# Antibody edits against a blue copper domain protein

The binder, an antibody Fv, covers a patch of strands and loops on a blue (type 1) copper domain-containing protein from Hyphomicrobiales. Arginines and lysines give this surface much positive charge, and one of its loops offers nonpolar side chains for packing. All structures and outcomes here are computed predictions, and none has been checked by experiment.

Target sequence: MALAGGAITGLALADVVQSVSQKGREFQPGEITIKRGQSIAIVNDDADLLHHAYLRTTAFSFDSGDQKPGARFEVAFTEAGTFTVRCAIHPKMKLVVTVQ

Starting design: VH: QVQLLESGGKLVKPGGSLRLSCAASGFTISDYYMIWIRQAPGKGLEWISYIDPEDGAEIYADSLMGRFTISRDNAKNSLYLQMNSLRTEDTAVYYCARIDENTVVPSDVYLYIDHWGQGTLVTVSS VL: DIVMTQSPLSLPVTPGEPASISCRSSQSLLGNPIDSDLEWYLQKPGQSPQLLIYLASKRFSGVPDRFSGSGSGTDFTLKISRVEAEDAGVYYCMQFLELPLTFGGGTKVEIK

Here is the predicted structure of the unmutated complex.
Amino acid sequence: MALAGGAITGLALADVVQSVSQKGREFQPGEITIKRGQSIAIVNDDADLLHHAYLRTTAFSFDSGDQKPGARFEVAFTEAGTFTVRCAIHPKMKLVVTVQ
Amino acid sequence: QVQLLESGGKLVKPGGSLRLSCAASGFTISDYYMIWIRQAPGKGLEWISYIDPEDGAEIYADSLMGRFTISRDNAKNSLYLQMNSLRTEDTAVYYCARIDENTVVPSDVYLYIDHWGQGTLVTVSS
Amino acid sequence: DIVMTQSPLSLPVTPGEPASISCRSSQSLLGNPIDSDLEWYLQKPGQSPQLLIYLASKRFSGVPDRFSGSGSGTDFTLKISRVEAEDAGVYYCMQFLELPLTFGGGTKVEIK
Repeated sequence: MALAGGAITGLALADVVQSVSQKGREFQPGEITIKRGQSIAIVNDDADLLHHAYLRTTAFSFDSGDQKPGARFEVAFTEAGTFTVRCAIHPKMKLVVTVQ
Repeated sequence: QVQLLESGGKLVKPGGSLRLSCAASGFTISDYYMIWIRQAPGKGLEWISYIDPEDGAEIYADSLMGRFTISRDNAKNSLYLQMNSLRTEDTAVYYCARIDENTVVPSDVYLYIDHWGQGTLVTVSS
Repeated sequence: DIVMTQSPLSLPVTPGEPASISCRSSQSLLGNPIDSDLEWYLQKPGQSPQLLIYLASKRFSGVPDRFSGSGSGTDFTLKISRVEAEDAGVYYCMQFLELPLTFGGGTKVEIK
């Protein structure tokens, strides 16, 4: 129950099975394997940098928007395959997600 | 051998539109970042946009956003730049170029522009 | 945007003599603790640019060893130990750390 008359929720959330840190202008770890339907959390651990995780494919897409220091972005992978998540600010940042 | 050949540059009036093409040979265009860079006569180099491999995400210089559109036709192995609302300051030689990505592991990525086309001249004048 | 400033704007050089070109960035170009995301390009007269140096100091394939890059963070130098006639042209630095990609204003090397 939310405090002070806040929202009521009974929503079942997808399990976050992996946390990936954005630190030193890298995704850490840089490659992961998860199962279809599982979620990851992408966390900006760079104290002084914005990041911007995105994936754009025909089958599946997401865009975190600007991630301020400390920001947490959760995303479920609903399609099997191999996906490359990049940063729209830092071209060398690359996370490979294999979805089984 | 890798080759990039730009075409479509010509004289256009301010406010006009023009589409540039870049035919690639010797490699598969969707495997690489592809990039447009321009050079005004007697001036330096200015990045316009790029399109990433496989995903086709398009990123633009802020000053050109909304007027220029990068695109790719994988079947024709070609890159395009659609330019709208042209201004005299858009007069330049337009280069297409290839960014090579060498990934040792995802945390160790090298990017550099390894091939440039010969350029195509766009003149925007009354 | 990261501003790249080159000096000198023009550099006349006698063949066989060394040349030195400076590039300064408005922000550190360290992409990791070791590597600076700084590249050097040469545009010979009437030609498109060609890559010389990447990661501030690494020579691209086929580039003669008379070219060397140095520097880290915000201050970078391209040196030509013994200039040859074919080295004439405009030299540009470029940062590849973050978008938008930005170039220095260029240094024109002229052979006397």

Binder residues carry the prefix H: (heavy chain) or L: (light chain), and target residues have none. Numbering runs sequentially along each chain and follows no antibody scheme.

At the start, CDR-H1 hydrogen-bonds to Arg86 and CDR-H2 meets Tyr54 and Arg56. CDR-H3 reaches from Gly30 and Glu31 to Arg86, Pro91, Lys92 and Lys94, while the light chain contacts Arg25, Ile89, Pro91 and Lys92. Each variant is built on the best design so far and compared with it.

## Variant 1: L:Phe96→Ile

Our model suggests that L:Phe96→Ile enhances recognition of the target. The phenylalanine in CDR-L3 packs against Pro91, whereas isoleucine only grazes it, and H:Ile59 gains contact with Ala88. The smaller side chain may let the binder settle differently against this loop. The edit is carried forward.

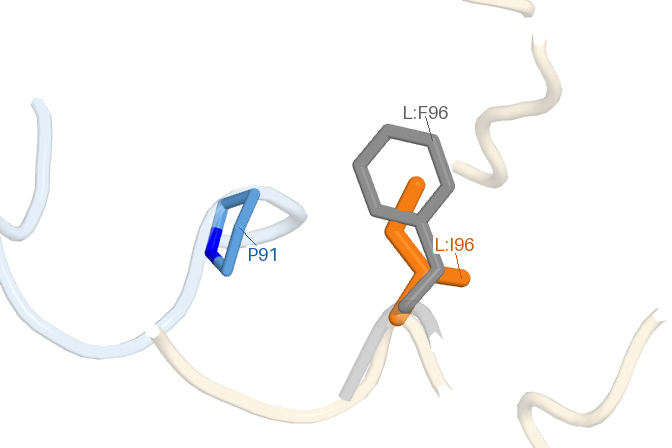
L:Phe96→Ile beside Pro91, with the old side chain gray, the new one orange and the target blue. The close-ups each come from a single predicted structure, whose polar contacts are dashed; only those that persist from model to model count as bonds in the text.

## Variant 2: H:Ser107→Asn and L:Ile96→Pro

For the variant with H:Ser107→Asn and L:Ile96→Pro, predicted affinity declines sharply. Before and after, these positions only brush Glu26 and Pro91, respectively. H:Asp52 and H:Glu54 gain salt bridges to Arg86, but H:Ala57 loses Arg56 and H:Ile59 loses Ala88. Proline might distort CDR-L3, although this pairing cannot separate the edits. Neither is kept.

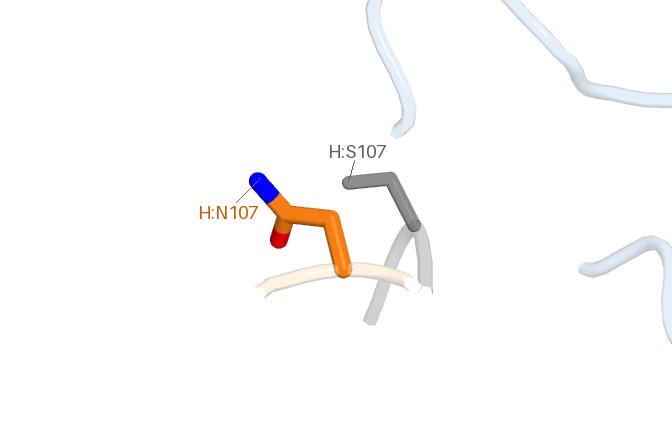
H:Ser107→Asn, with the old binder laid onto the new pose and no target residue near enough to draw.

## Variant 3: H:Asp55→Ser

The H:Asp55→Ser variant is predicted to be better able to bind the target. Both residues pack against Arg56 from CDR-H2, and H:Tyr50 now rests on Pro91. The aspartate makes no salt bridge here, so a neutral serine may be easier to shield from water. This becomes the best design so far.

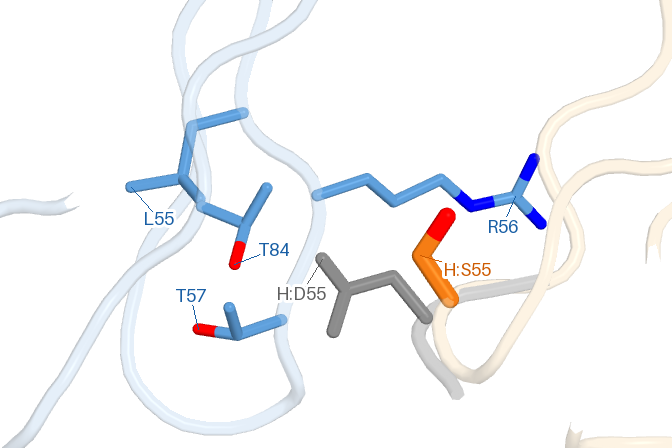
H:Asp55→Ser with Leu55, Arg56, Thr57 and Thr84.

## Variant 4: H:Glu54→Asp

Our model suggests that H:Glu54→Asp has little effect on recognition. Neither acid holds a steady contact with the target in this comparison, which may be why shortening the side chain matters so little. The glutamate stays.

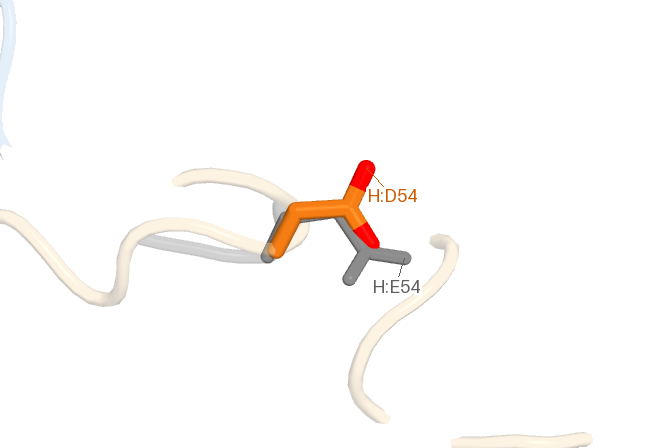
H:Glu54→Asp, with no target residue near enough to draw.

## Variant 5: H:Ser107→Asn

For the H:Ser107→Asn variant, predicted affinity holds steady. Where serine skims Glu26, asparagine packs against it and hydrogen-bonds to the Gly30 backbone, but H:Pro106 loses contact with Val96. The edit is not kept. Its neutrality here points to L:Ile96→Pro as the likelier cause of the decline in variant 2.

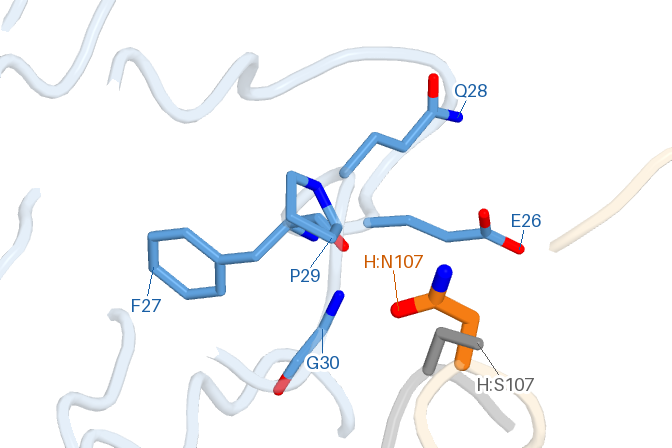
H:Ser107→Asn beside the target stretch from Glu26 to Gly30.

## Variant 6: H:Leu111→Val

H:Leu111→Val is expected to leave the binder much less able to bind the target. This CDR-H3 leucine lies against Pro91 and Lys92, while valine makes no lasting contact. Valine is also nonpolar, but is probably too short to reach the proline ring and the lysine's hydrocarbon stem. Leucine is retained.

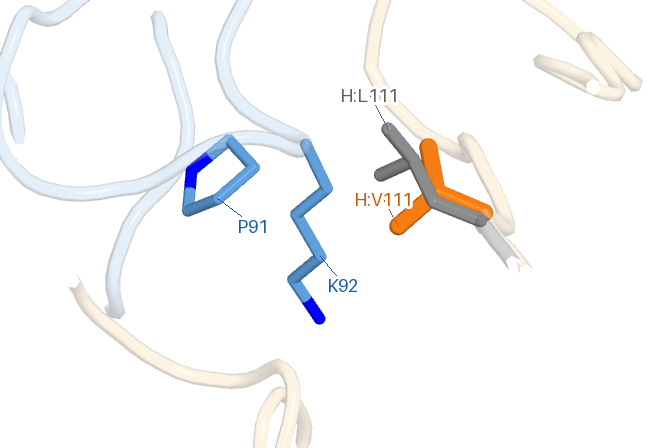
H:Leu111→Val with Pro91 and Lys92.

## Variant 7: L:Leu30→Gly and L:Gly31→Arg

Our model suggests that L:Leu30→Gly and L:Gly31→Arg together leave recognition about the same. In CDR-L1, the backbone hydrogen bond from position 30 to Arg25 fades to a light touch. L:Gly31 grazes Gly24, Arg25 and Lys92, whereas arginine packs on Lys92, bringing like charges close. H:Thr103 loses its packing on Lys94, and H:Pro106 on Val96. The new packing may offset these costs, and the pair is not kept.

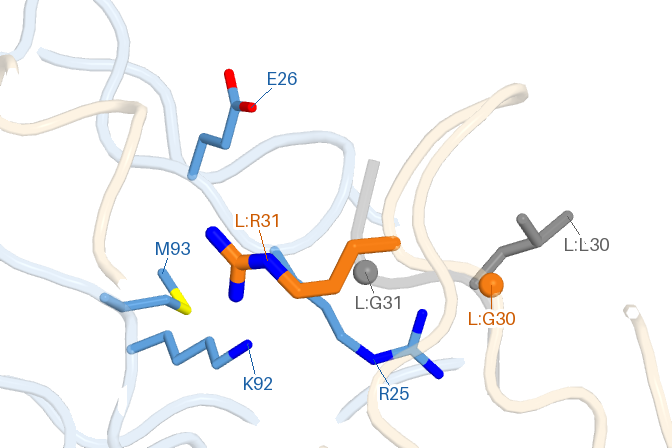
L:Leu30→Gly and L:Gly31→Arg with Arg25, Glu26, Lys92 and Met93.

## Variant 8: L:Glu98→Tyr

For the L:Glu98→Tyr variant, modelled affinity falls steeply. The CDR-L3 glutamate packs against Ile89; tyrosine instead lies against His90 and hydrogen-bonds to Arg25. Despite these new contacts, a bulky ring may fit poorly beside this target loop. The edit is dropped.

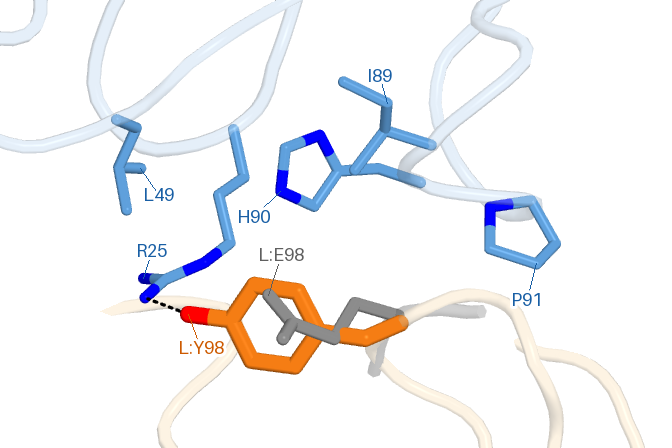
L:Glu98→Tyr with Arg25, Leu49, Ile89, His90 and Pro91.

## Variant 9: H:Pro53→Asp

The H:Pro53→Asp variant is predicted to be far less able to bind the target. Proline packs on Arg86, and aspartate replaces that with a salt bridge. H:Tyr33 gains packing on Arg86, but H:Tyr50 loses Pro91 and H:Pro106 loses Val96. The rigid proline may shape CDR-H2 in a way that an added charge pair cannot make up for. Proline stays.

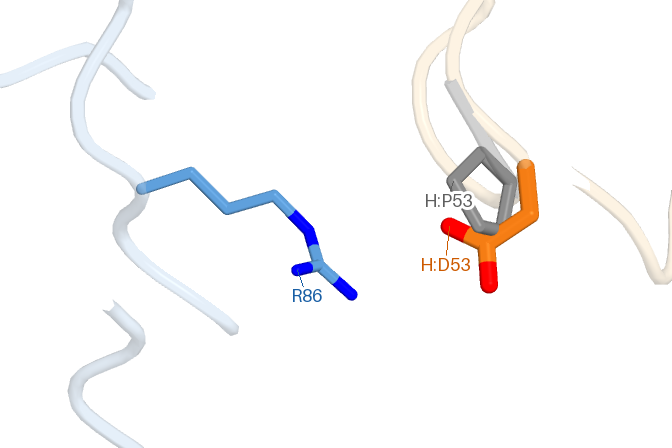
H:Pro53→Asp beside Arg86.

## Variant 10: L:Glu98→Leu

Our model suggests that L:Glu98→Leu strongly hinders recognition. Packing on Ile89 gives way to glancing contact with Ile89, His90 and Pro91. H:Val109 gains a backbone hydrogen bond to Lys92, while H:Tyr50 loses Pro91. Taken with the tyrosine result, this suggests that the position prefers a flexible side chain with a polar tip. Glutamate is retained.

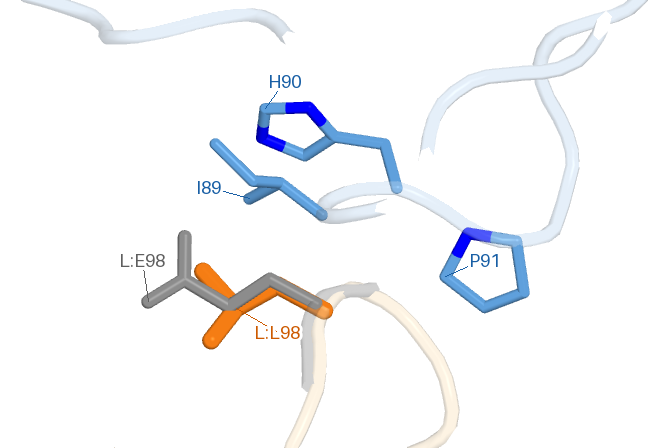
L:Glu98→Leu with Ile89, His90 and Pro91.

## Variant 11: L:Gly31→Glu

For the L:Gly31→Glu variant, computed affinity is essentially unchanged. Glutamate turns the glycine's faint contacts into a salt bridge with Lys92. H:Ser107 gains packing on Glu26, and H:Pro106 loses Val96. Lys92 already pairs with L:Asp37 in the starting design, so another acid may add little. The edit is not kept.

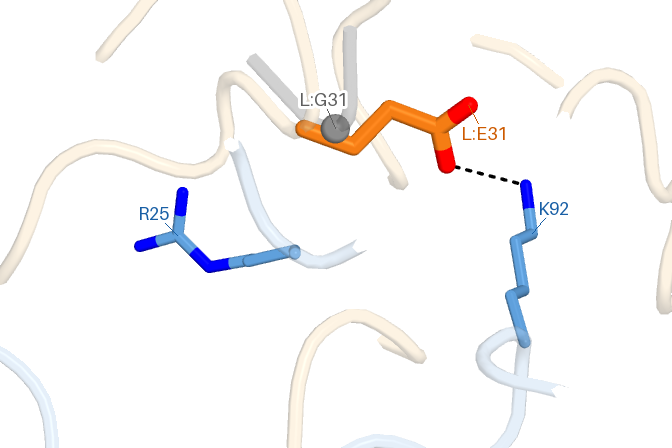
L:Gly31→Glu with Arg25 and Lys92.

## Variant 12: H:Gly56→Tyr and H:Ala57→Val

H:Gly56→Tyr with H:Ala57→Val is expected to leave the binder about as able to bind as before. The glycine's backbone hydrogen bond to Arg56 is lost, and tyrosine hardly reaches that residue. Valine keeps the alanine's contact with Tyr54 and adds Arg56. H:Tyr33 also gains packing on Arg86, and H:Asp52 on Tyr54. Extra packing may balance the lost bond, and neither edit is adopted.

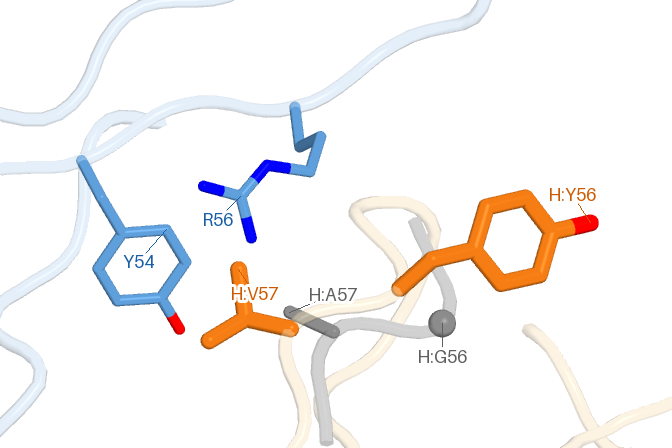
H:Gly56→Tyr and H:Ala57→Val with Tyr54 and Arg56.

## Variant 13: H:Glu101→Arg

Our model suggests that H:Glu101→Arg hinders recognition. The CDR-H3 glutamate forms salt bridges with Arg86 and Lys94, whereas arginine puts a positive charge beside Arg86. H:Thr103 lets go of Lys94 and H:Pro53 of Arg86, though new packing appears on Thr84, Glu31 and Glu26. Reversing the charge at this basic site is the likely cost, and glutamate stays.

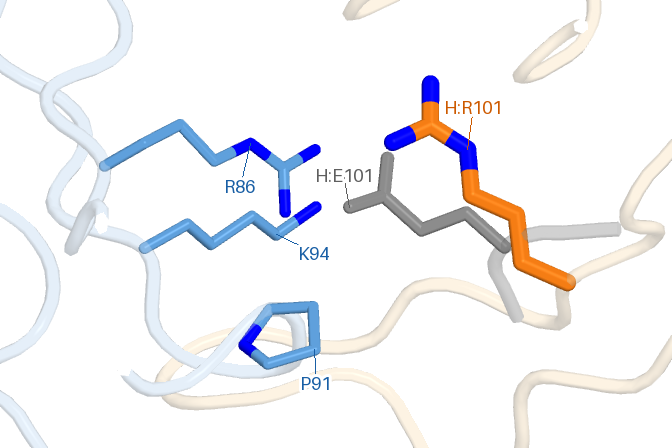
H:Glu101→Arg with Arg86, Pro91 and Lys94.

## Variant 14: H:Pro106→Asn

For the H:Pro106→Asn variant, predicted affinity declines. The CDR-H3 proline sits against Gly30, Glu31 and Val96, and asparagine holds none of these contacts. H:Asp108 comes near the like-charged Glu26, and H:Thr103 stops packing on Lys94. Proline probably supplies both a contact surface and a restraint on the loop, and it is retained.

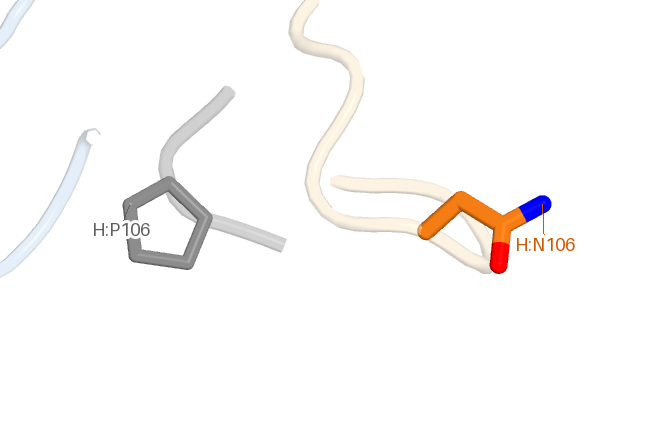
H:Pro106→Asn, with the old binder laid onto the new pose and no target residue near enough to draw.

## Variant 15: H:Tyr33→Phe and L:Leu99→Asn

The variant with H:Tyr33→Phe and L:Leu99→Asn is predicted to be better able to bind the target. The CDR-H1 tyrosine hydrogen-bonds to Arg86 and the Pro91 backbone; phenylalanine, lacking the hydroxyl, packs on Arg86 instead. In CDR-L3, asparagine preserves the leucine's backbone-to-backbone bond with Ile89 and its contact with Pro91. It adds packing on Ile89 and a hydrogen bond to the Ala88 backbone, for which its amide is well suited. H:Asp52 also gains packing on Tyr54. Neither edit can be credited alone, and both enter the best design so far.

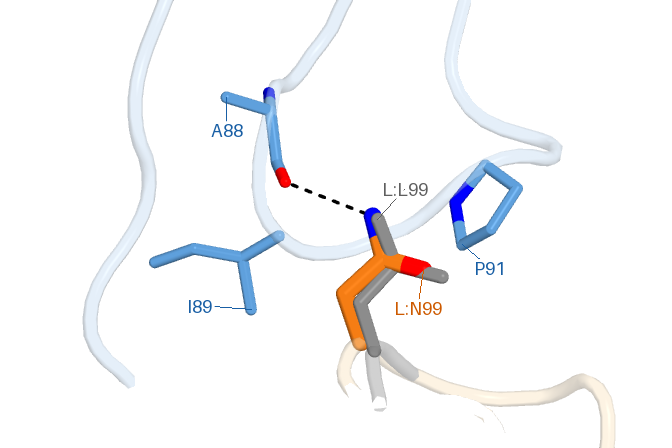
L:Leu99→Asn with Ala88, Ile89 and Pro91.

## Variant 16: H:Glu54→Asp and H:Glu58→Ala

Our model suggests that H:Glu54→Asp with H:Glu58→Ala makes little difference to recognition. H:Glu54 now packs on Thr84 and forms a salt bridge with Arg86, and aspartate does the same. Position 58 only skims Arg56 with either residue, and H:Asp52 loses its packing on Tyr54. Either acid seems adequate at position 54. The pair is not kept.

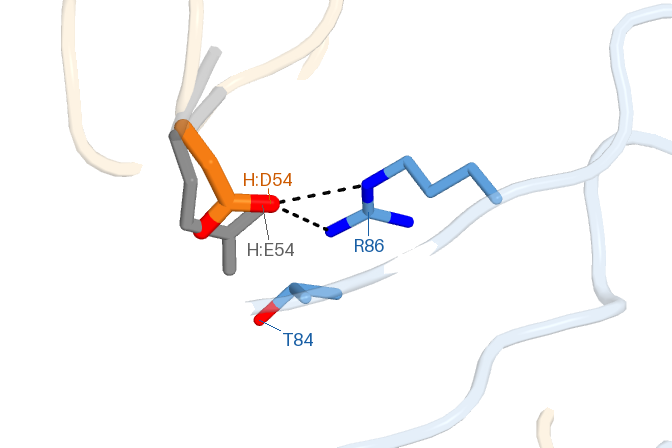
H:Glu54→Asp with Thr84 and Arg86.

## Variant 17: L:Gly31→Lys and L:Glu98→Asp

For the variant with L:Gly31→Lys and L:Glu98→Asp, modelled affinity declines. Lysine replaces the glycine's backbone hydrogen bond to Lys92 with packing there and a salt bridge to Glu26. Aspartate trades Ile89 for a salt bridge with Arg25. L:Asp37 gains packing on Lys92, but L:Leu30 loses its backbone bond to Arg25 and H:Tyr50 loses Pro91. The new charge pairs apparently fail to repay these losses, though either edit could be responsible. Both are dropped.

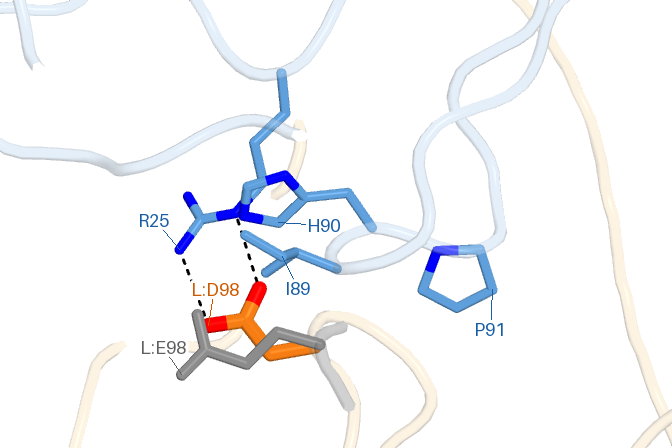
L:Glu98→Asp with Arg25, Ile89, His90 and Pro91.

## Variant 18: H:Ala57→Met and L:Glu98→Gln

H:Ala57→Met with L:Glu98→Gln is expected to leave the binder about equally able to bind. Methionine extends the alanine's packing from Tyr54 to Arg56. Glutamine loosens the contact with Ile89, only brushing it, His90 and Pro91. Leucine does likewise yet fares far worse, so length and polarity may matter more here than charge or Ile89 packing, unless methionine masks a loss. Neither edit is kept.

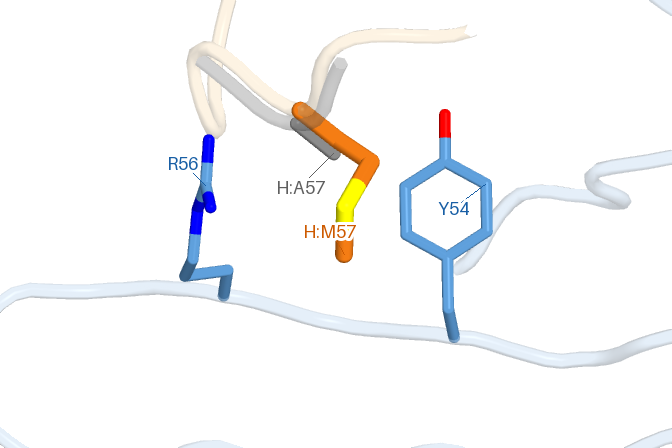
H:Ala57→Met with Tyr54 and Arg56.

## The final design

Variant 15 is the best overall, carrying H:Tyr33→Phe, H:Asp55→Ser, L:Phe96→Ile and L:Leu99→Asn. It is predicted to bind far better than the starting design, and its interface is modelled with confidence.

Final design: VH: QVQLLESGGKLVKPGGSLRLSCAASGFTISDYFMIWIRQAPGKGLEWISYIDPESGAEIYADSLMGRFTISRDNAKNSLYLQMNSLRTEDTAVYYCARIDENTVVPSDVYLYIDHWGQGTLVTVSS VL: DIVMTQSPLSLPVTPGEPASISCRSSQSLLGNPIDSDLEWYLQKPGQSPQLLIYLASKRFSGVPDRFSGSGSGTDFTLKISRVEAEDAGVYYCMQILENPLTFGGGTKVEIK

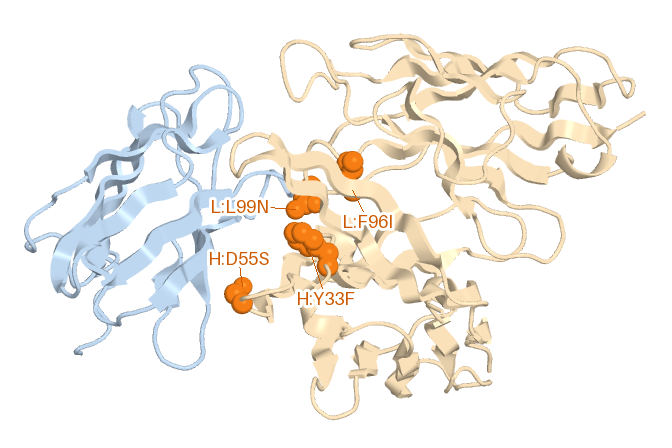
The final complex, with the target pale blue, the binder pale orange and side chains that differ from the start as orange spheres.

## What this target wants from a binder

On the target loop from Ala88 to Lys92, the predictions favor close packing and backbone hydrogen bonds. H:Leu111 supplies a nonpolar side chain long enough to reach Pro91 and Lys92, with H:Tyr50 and H:Ile59 also packing on the loop. Isoleucine is preferred to phenylalanine at L:96. Asparagine at L:99 bonds to the loop's backbone, and is favored together with phenylalanine at H:33, against Arg86.

For the basic residues, the predictions favor an acid at H:101, between Arg86 and Lys94. H:Glu54 and L:Asp37 also pair with Arg86 and Lys92, while neutral serine is preferred to aspartate at H:55. Prolines suit H:53, on Arg86, and H:106, on Gly30, Glu31 and Val96. L:98 appears to want glutamate or possibly glutamine.

The predictions argue against shortening H:Leu111, reversing the charge of H:Glu101, replacing either proline, putting tyrosine or leucine at L:98 and, probably, putting proline at L:96. They also give no support to adding salt bridges for their own sake: new ones at H:53, L:31 and L:98 come with unchanged or weaker predicted binding.